# Substitutions in a minibinder against an Acutalibacter muris cell wall hydrolase

The target was a cell wall hydrolase from *Acutalibacter muris*.

Target sequence: MYGAPPSAEVSAPAASMAPAPTPAATPEPEPVSRYAAVELTEEDAYTLACLVYHEARGEPFEGQAAVVEVVFNRCLSDAFPDTVEEVVFQKYGDVWQFSPAPYLYTAEPSEVQYSAVMYAYNAEEPVVTPETVFFSTEPYNEHITAIIGNHYFCEIGG

Starting binder: MKKNKRKWTRKELAKYSVKYFKRFKENPDSESPSADEAYFALSKLLKRYAKYYGMTLEEFLKKF

Co-folded model of the target and the binder:
Amino acid sequence: MYGAPPSAEVSAPAASMAPAPTPAATPEPEPVSRYAAVELTEEDAYTLACLVYHEARGEPFEGQAAVVEVVFNRCLSDAFPDTVEEVVFQKYGDVWQFSPAPYLYTAEPSEVQYSAVMYAYNAEEPVVTPETVFFSTEPYNEHITAIIGNHYFCEIGG
Amino acid sequence: MKKNKRKWTRKELAKYSVKYFKRFKENPDSESPSADEAYFALSKLLKRYAKYYGMTLEEFLKKF
Repeated sequence: MYGAPPSAEVSAPAASMAPAPTPAATPEPEPVSRYAAVELTEEDAYTLACLVYHEARGEPFEGQAAVVEVVFNRCLSDAFPDTVEEVVFQKYGDVWQFSPAPYLYTAEPSEVQYSAVMYAYNAEEPVVTPETVFFSTEPYNEHITAIIGNHYFCEIGG
Repeated sequence: MKKNKRKWTRKELAKYSVKYFKRFKENPDSESPSADEAYFALSKLLKRYAKYYGMTLEEFLKKF
């Protein structure tokens, strides 16, 4: 006989934890993340955390989330590959689109980087526009959509 | 739209976000200049999940 678990009915599942069956407990419409169509596995989350580590670990948190959003925007764009892995390791000719790609997994991402990945993926309030597909420390082009920390975020220009 | 390979349900998103939040609490990165911002942003997100499920954040984190 273990000390009886408190008669708080800890062994009775859930009577006190049964959420009130709250058919009205959904006070808001189910939000749909802009990025819900992007496949994200735990391996993809690690890949993105590593990318953010190399590209933005010294940036404000919103800037770290915005880097993740750029990858997702590419996944959703017809101009880029469909998956996180393909986007992060994309080359045009012999040029890596993300310069850390050949040494990506040397990163030691912290929970800040993983948090940026999850914050971006849940993007009810995205940090950048859907058209934002570039970031750089100097403006990539004149079509700047956001400036966060040391990064200029850009869309494809004319 | 790109082809759907997998869509995350709201519940899956909540569970994954809780997983990383718990790891963050257990292993805080006090050396990162963004740690406080990350903690605040993720807890704000999780409070919205808890509200969606009709519970406090504390209850939500225990359940998920």

All structures and binding changes were computed from predicted interfaces; none was measured.

## 1. E37A/L45M

In the binder's second helix, Glu37 lay against target Phe61 and hydrogen-bonded to its backbone, while Leu45 touched target Asn122. Given E37A/L45M, the variant was expected to bind about as well as the starting design, which remained the reference. Ala37 and Met45 kept both packing contacts, suggesting that the lost hydrogen bond was dispensable.

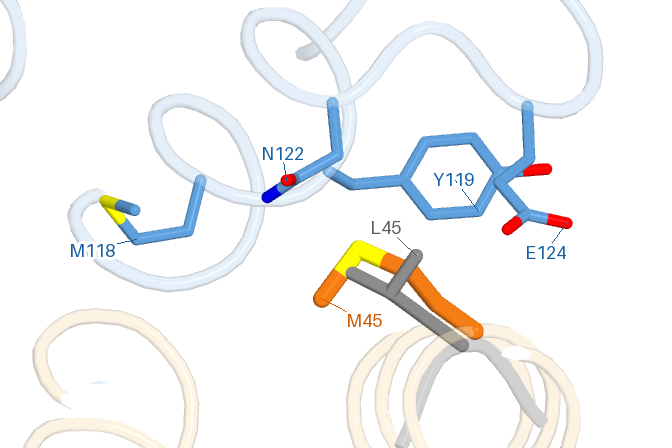
L45M near target Met118, Tyr119, Asn122 and Glu124, with the old side chain gray, the new one orange and target residues blue. Each close-up shows one of several predicted models, with close polar atoms joined by dashes; the description keeps to bonds found in a majority of the models.

## 2. Y16H/S34M/A41V

Binder Tyr16, in the first helix, touched target Glu42; loop residue Ser34 hydrogen-bonded to target Gln64 and the Glu59 backbone; and second-helix Ala41 faced target Phe61 and Tyr119. In predicted binding, Y16H/S34M/A41V was a large step backward. No reliable complex emerged. Methionine lacks serine's hydroxyl and valine may have crowded the aromatic rings, but the effects were inseparable.

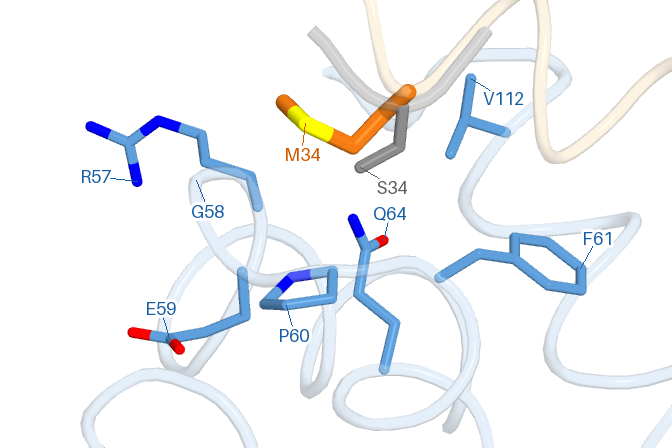
S34M near target Glu59, Phe61 and Gln64.

## 3. A35P/L45E

On the binder's second helix, Ala35 grazed target Val112 and Leu45 met target Asn122. With A35P/L45E, binding would probably be compromised. The binder could not be placed with confidence. Proline may have disturbed the helix, or glutamate may have been unwelcome near target Glu124.

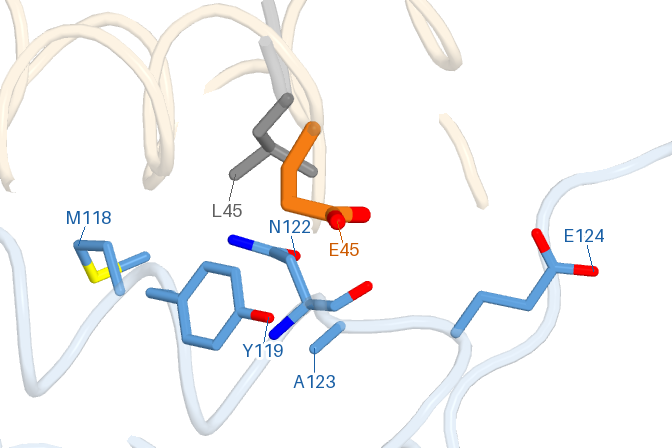
L45E near target Met118, Asn122 and Glu124.

## 4. A38G/R48M

Also on the second helix, binder Ala38 rested against target Phe61 and Val112, and Arg48 formed a salt bridge with target Glu124. Given A38G/R48M, the variant was expected to fall short of the reference. Its docking was uncertain. Glycine removes a packing methyl group and methionine cannot form a salt bridge; either could have mattered.

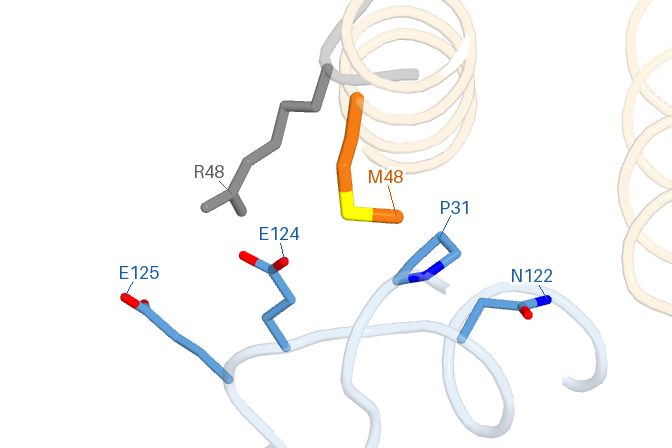
R48M near target Pro31, Asn122 and Glu124.

## 5. R23K/A38I

Binder Arg23, in the first helix, paired with target Glu111, while Ala38 adjoined target Phe61 and Val112. In predicted binding, R23K/A38I was a loss. No dependable arrangement was found. Since lysine preserves the charge, crowding by isoleucine seemed the likelier cause, though it was not tested alone.

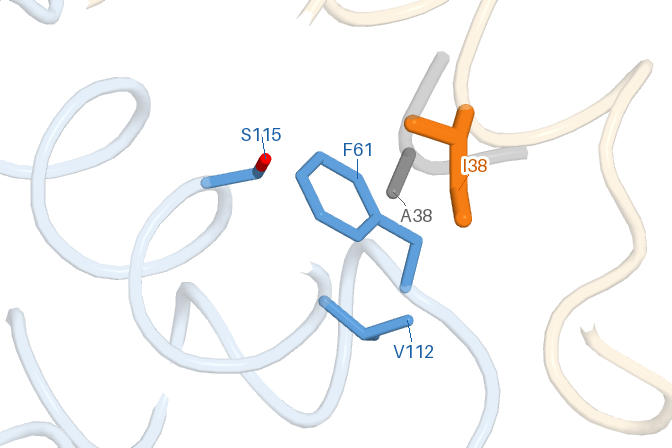
A38I near target Phe61, Val112 and Ser115.

## 6. Y16H/A38S

Binder Tyr16 contacted target Glu42, and Ala38 sat against target Phe61 and Val112. With Y16H/A38S, binding would probably be severely compromised. The complex was poorly defined. Both variants containing His16 fell sharply, hinting that tyrosine mattered, although serine also brought a hydroxyl to a nonpolar site.

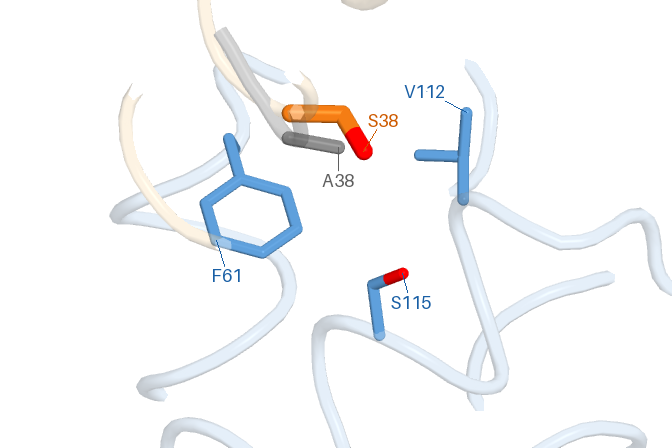
A38S near target Phe61, Val112 and Ser115.

## 7. K7R/A38S

Lys7, in the binder's N-terminal loop, brushed target Ala36, while Ala38 faced target Phe61 and Val112. Given K7R/A38S, the variant was expected to bind less well than the reference. Again no placement was convincing. Every replacement of Ala38 had accompanied a decline, suggesting a preference there for a small nonpolar side chain.

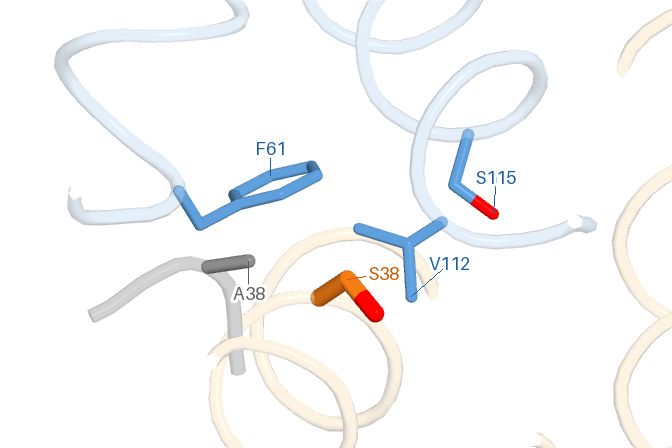
A38S beside target Phe61, Val112 and Ser115.

## 8. R6Q/R10E

Binder loop residue Arg6 lightly touched target Glu39 and Leu40, and first-helix Arg10 lay against target Glu30. In predicted binding, R6Q/R10E was a step backward. The binder's position was unresolved. Removing positive charge and adding negative charge beside an acidic target loop plausibly caused repulsion.

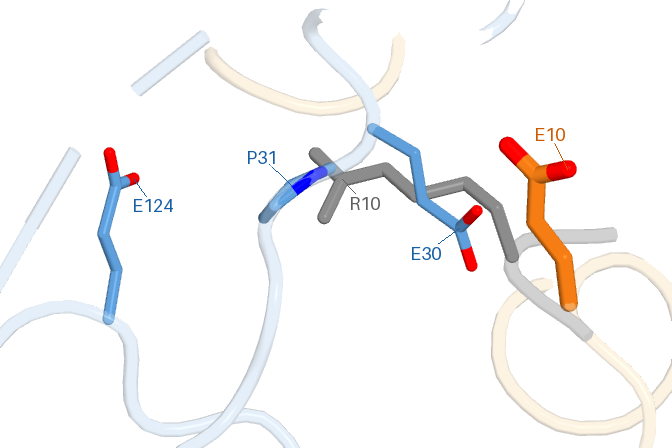
R10E near target Glu30, Pro31 and Glu124.

## 9. L13F/Y20L

On the binder's first helix, Leu13 touched target Tyr121 and Asn122, and Tyr20 touched target Tyr114 and Met118. With L13F/Y20L, binding would probably be improved, and this variant became the reference. Phe13 reached target Leu40, Met118 and Tyr121, while Leu20 met target Glu111 and Tyr114. Binder Trp8 gained a backbone-to-backbone hydrogen bond with target Leu40, although binder Lys2 lost its salt bridge to target Asp82. Redistributing bulk along the helix may have seated it better on the hydrophobic surface.

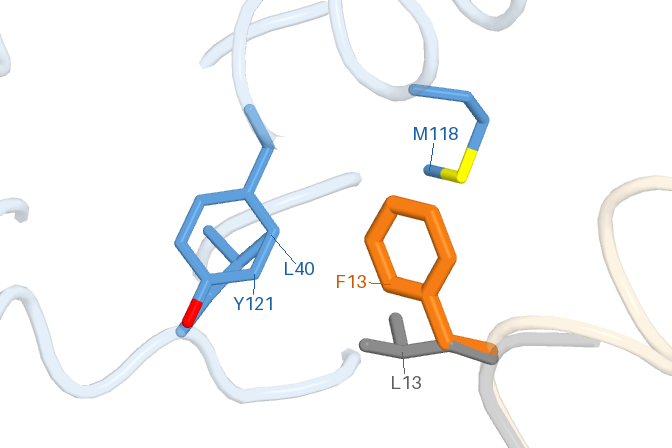
L13F near target Leu40, Met118 and Tyr121, with the old binder superposed on the new pose.

## 10. W8M/Y49W/Y52Q

Binder loop residue Trp8 bonded to the target Leu40 backbone and touched target Glu42, Ala45 and Met118. On the second helix, Tyr49 grazed target Asn122, while Tyr52 hydrogen-bonded to target Glu30 and touched Pro31. Given W8M/Y49W/Y52Q, the variant was expected to surpass the reference, and it was carried forward.

The binder shifted. Met8 retained the backbone bond and lay along target Thr41 and Glu42, Trp49 pressed against target Asn122, and Gln52 only skimmed target Pro29. Broader coverage by tryptophan may have helped, but several interactions disappeared, including a salt bridge from binder Arg10 to target Glu30, so the contacts did not clearly explain the gain.

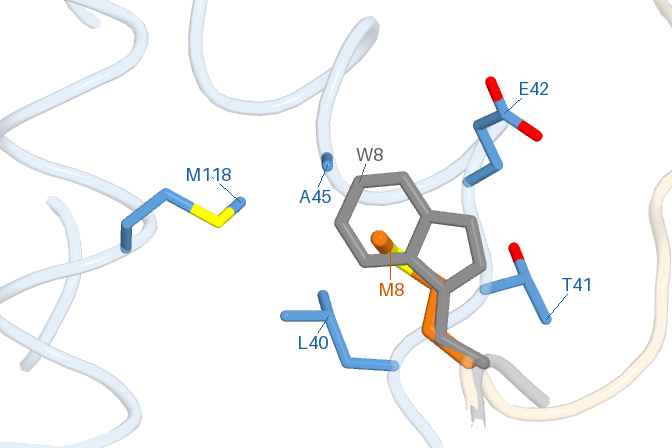
W8M near target Leu40, Thr41, Glu42, Ala45 and Met118.

## 11. K5N/L42V/Y53F

Binder loop residue Lys5 brushed target Thr41, Glu43 and Glu85. On the second helix, Leu42 touched target Ser115 and Tyr53 had no consistent partner. In predicted binding, K5N/L42V/Y53F was a setback. Asn5 still grazed target Thr41 and Glu43, Val42 retained its contact and Phe53 gained none. Lost charge attraction or looser packing might have contributed, but the contacts gave little explanation.

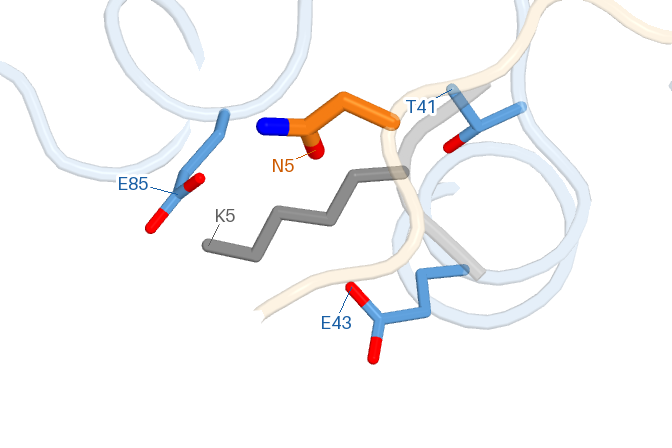
K5N near target Thr41, Glu43 and Glu85.

## 12. L42Y/Y53K

Binder Leu42 rested on target Ser115, whereas Tyr53 made no persistent target contact. With L42Y/Y53K, binding would probably be greatly weakened. No trustworthy complex was obtained. Declines with both valine and tyrosine suggested that leucine fitted position 42 well, although position 53 changed each time too.

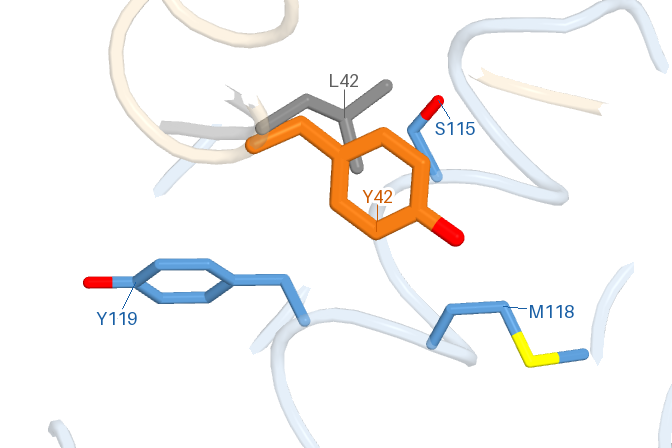
L42Y near target Ser115, Met118 and Tyr119.

## 13. K7R/S17V

Binder Lys7 hydrogen-bonded to the target Ala36 backbone and lay against Glu39, while first-helix Ser17 scarcely reached target Met118. Given K7R/S17V, the variant was expected to outperform the reference, which it replaced. Arg7 reproduced the lysine contacts, and Val17 settled against target Met118. Nonpolar valine meeting methionine was the more evident explanation, though it was not isolated.

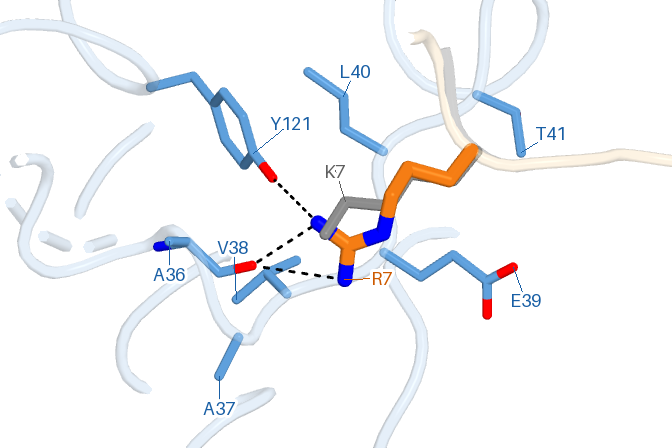
K7R near target Ala36, Glu39 and Leu40.

## 14. A35E/A41S

Binder Ala35 grazed target Val112, and Ala41 faced target Phe61 and Tyr119. In predicted binding, A35E/A41S was a step backward. Glu35 leaned on target Val112 and Ser41 kept both aromatic neighbours, but binder Ser34 lost its bond to the target Glu59 backbone. Polar groups were probably ill suited to this hydrophobic patch.

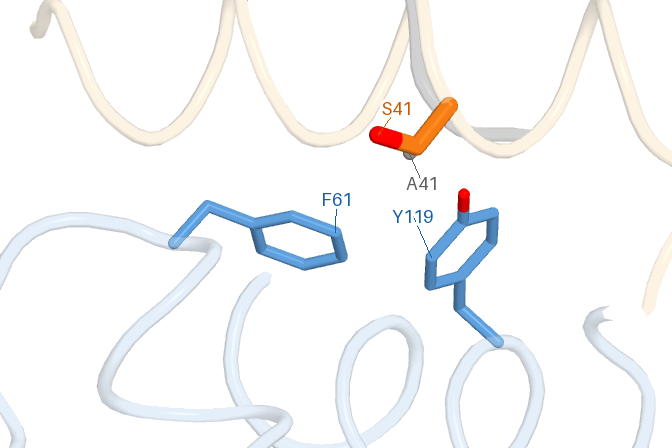
A41S near target Phe61 and Tyr119.

## 15. F13Y/F24L

On the binder's first helix, Phe13 touched target Leu40, Met118 and Tyr121, and Phe24 covered target Glu111 and Val112. With F13Y/F24L, binding would probably be compromised. Tyr13 lost target Leu40 and Leu24 lost target Val112, while binder Arg10 and Ser34 lost hydrogen bonds to the target backbone. Poorer hydrophobic coverage at these positions may have outweighed new contacts by binder Met8 and Leu20.

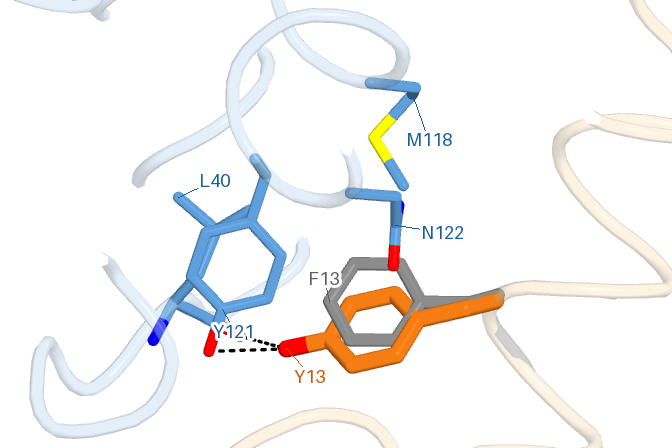
F13Y near target Leu40, Met118, Tyr121 and Asn122.

## 16. K2R/K5D/F13Y

In the binder's N-terminal loop, Lys2 had no stable partner and Lys5 brushed target Thr41 and Glu85; Phe13 met target Leu40, Met118 and Tyr121. Given K2R/K5D/F13Y, the variant was expected to fall far short of the reference. Arg2 remained unengaged, and Tyr13 kept its packing while hydrogen-bonding to target Tyr121 and the Leu40 backbone. Asp5, however, approached the like-charged target Glu43. Repulsion was a plausible cause, although both Tyr13 variants declined.

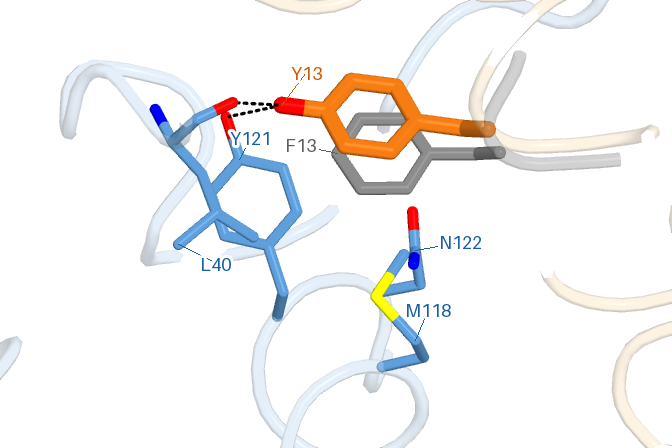
F13Y beside target Leu40, Met118, Tyr121 and Asn122.

## 17. R23Q/S32E

Binder Arg23 formed a salt bridge with target Glu111, while Ser32, between the binder's helices, made no lasting target contact. In predicted binding, R23Q/S32E was neither a gain nor a loss, and the reference was retained. Gln23 touched target Glu111 without the bridge, and Glu32 reached target Ser110 and Val112. Either the bridge contributed little or the new contacts compensated.

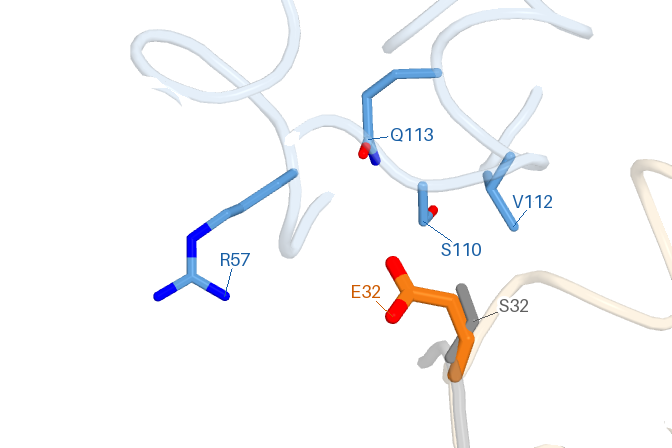
S32E near target Arg57, Ser110, Val112 and Gln113.

## 18. R7K/F13Q

Binder Arg7 engaged target Glu39 and the Ala36 backbone, and Phe13 adjoined target Leu40, Met118 and Tyr121. With R7K/F13Q, binding would probably be essentially unchanged, so the reference stood. Lys7 preserved the arginine contacts. Gln13 lost target Leu40 but kept Met118 and Tyr121 and hydrogen-bonded to Asn122. Binder Met8 now packed against target Leu40 and Met118, perhaps covering for the missing ring.

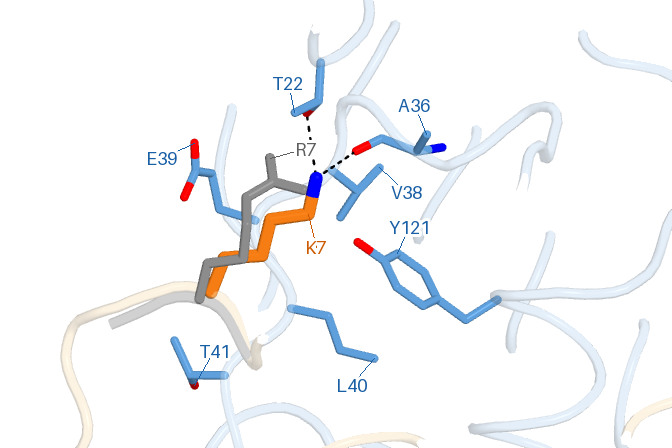
R7K near target Ala36, Glu39 and Leu40.

## 19. K11N/K44E

First-helix binder Lys11 skimmed target Glu28, and second-helix Lys44 skimmed target Tyr119. Given K11N/K44E, the variant was expected to bind less well than the reference. Asn11 hydrogen-bonded to target Glu28, while Glu44 had no consistent contact. Reduced positive charge facing an acidic target may have outweighed the new bond.

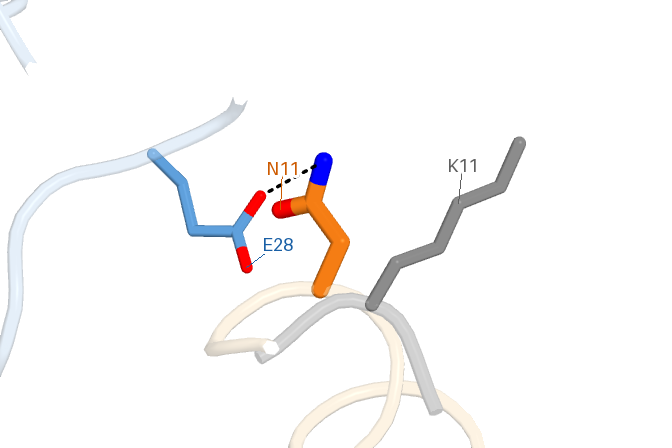
K11N near target Glu28.

## Final design and target preferences

The best design was variant 13, which carried K7R/W8M/L13F/S17V/Y20L/Y49W/Y52Q and was predicted to bind far better than the starting design.

Final binder: MKKNKRRMTRKEFAKYVVKLFKRFKENPDSESPSADEAYFALSKLLKRWAKQYGMTLEEFLKKF

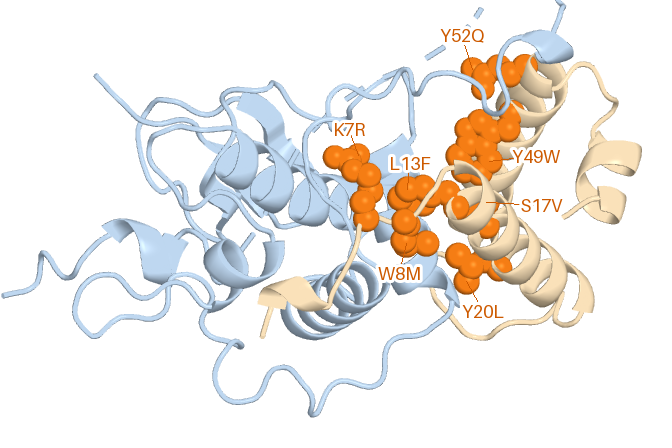
The final complex, with the target pale blue, the binder pale orange and side chains differing from the start as orange spheres.

The predictions favored nonpolar packing along the target helix spanning Glu111 to Asn122. The binder's first helix supplied Phe13, Tyr16, Val17, Leu20 and Phe24, with target Met118 central to the contact. Its second helix supplied Leu42 against target Ser115, and Leu45 and Trp49 against target Asn122. Small alanines were preferred at binder positions 38 and 41, beside target Phe61. Some latitude existed: variants with methionine at binder position 45 or glutamine at 13 matched their references.

Around this core, binder Arg7, Met8, Arg10 and Ser34 hydrogen-bonded to the backbone of target loops, while Arg23 and Arg48 paired with target Glu111 and Glu124. Lysine appeared to serve as well as arginine at binder position 7, and the salt bridge from position 23 appeared replaceable.

Because substitutions were always combined, individual preferences remained inferences. Overall, the predictions favored keeping positive charge near the target's acidic patches and avoiding acidic residues at binder positions 5, 10, 44 and 45, histidine at 16, tyrosine at 13, and larger or polar side chains at 38 and 41.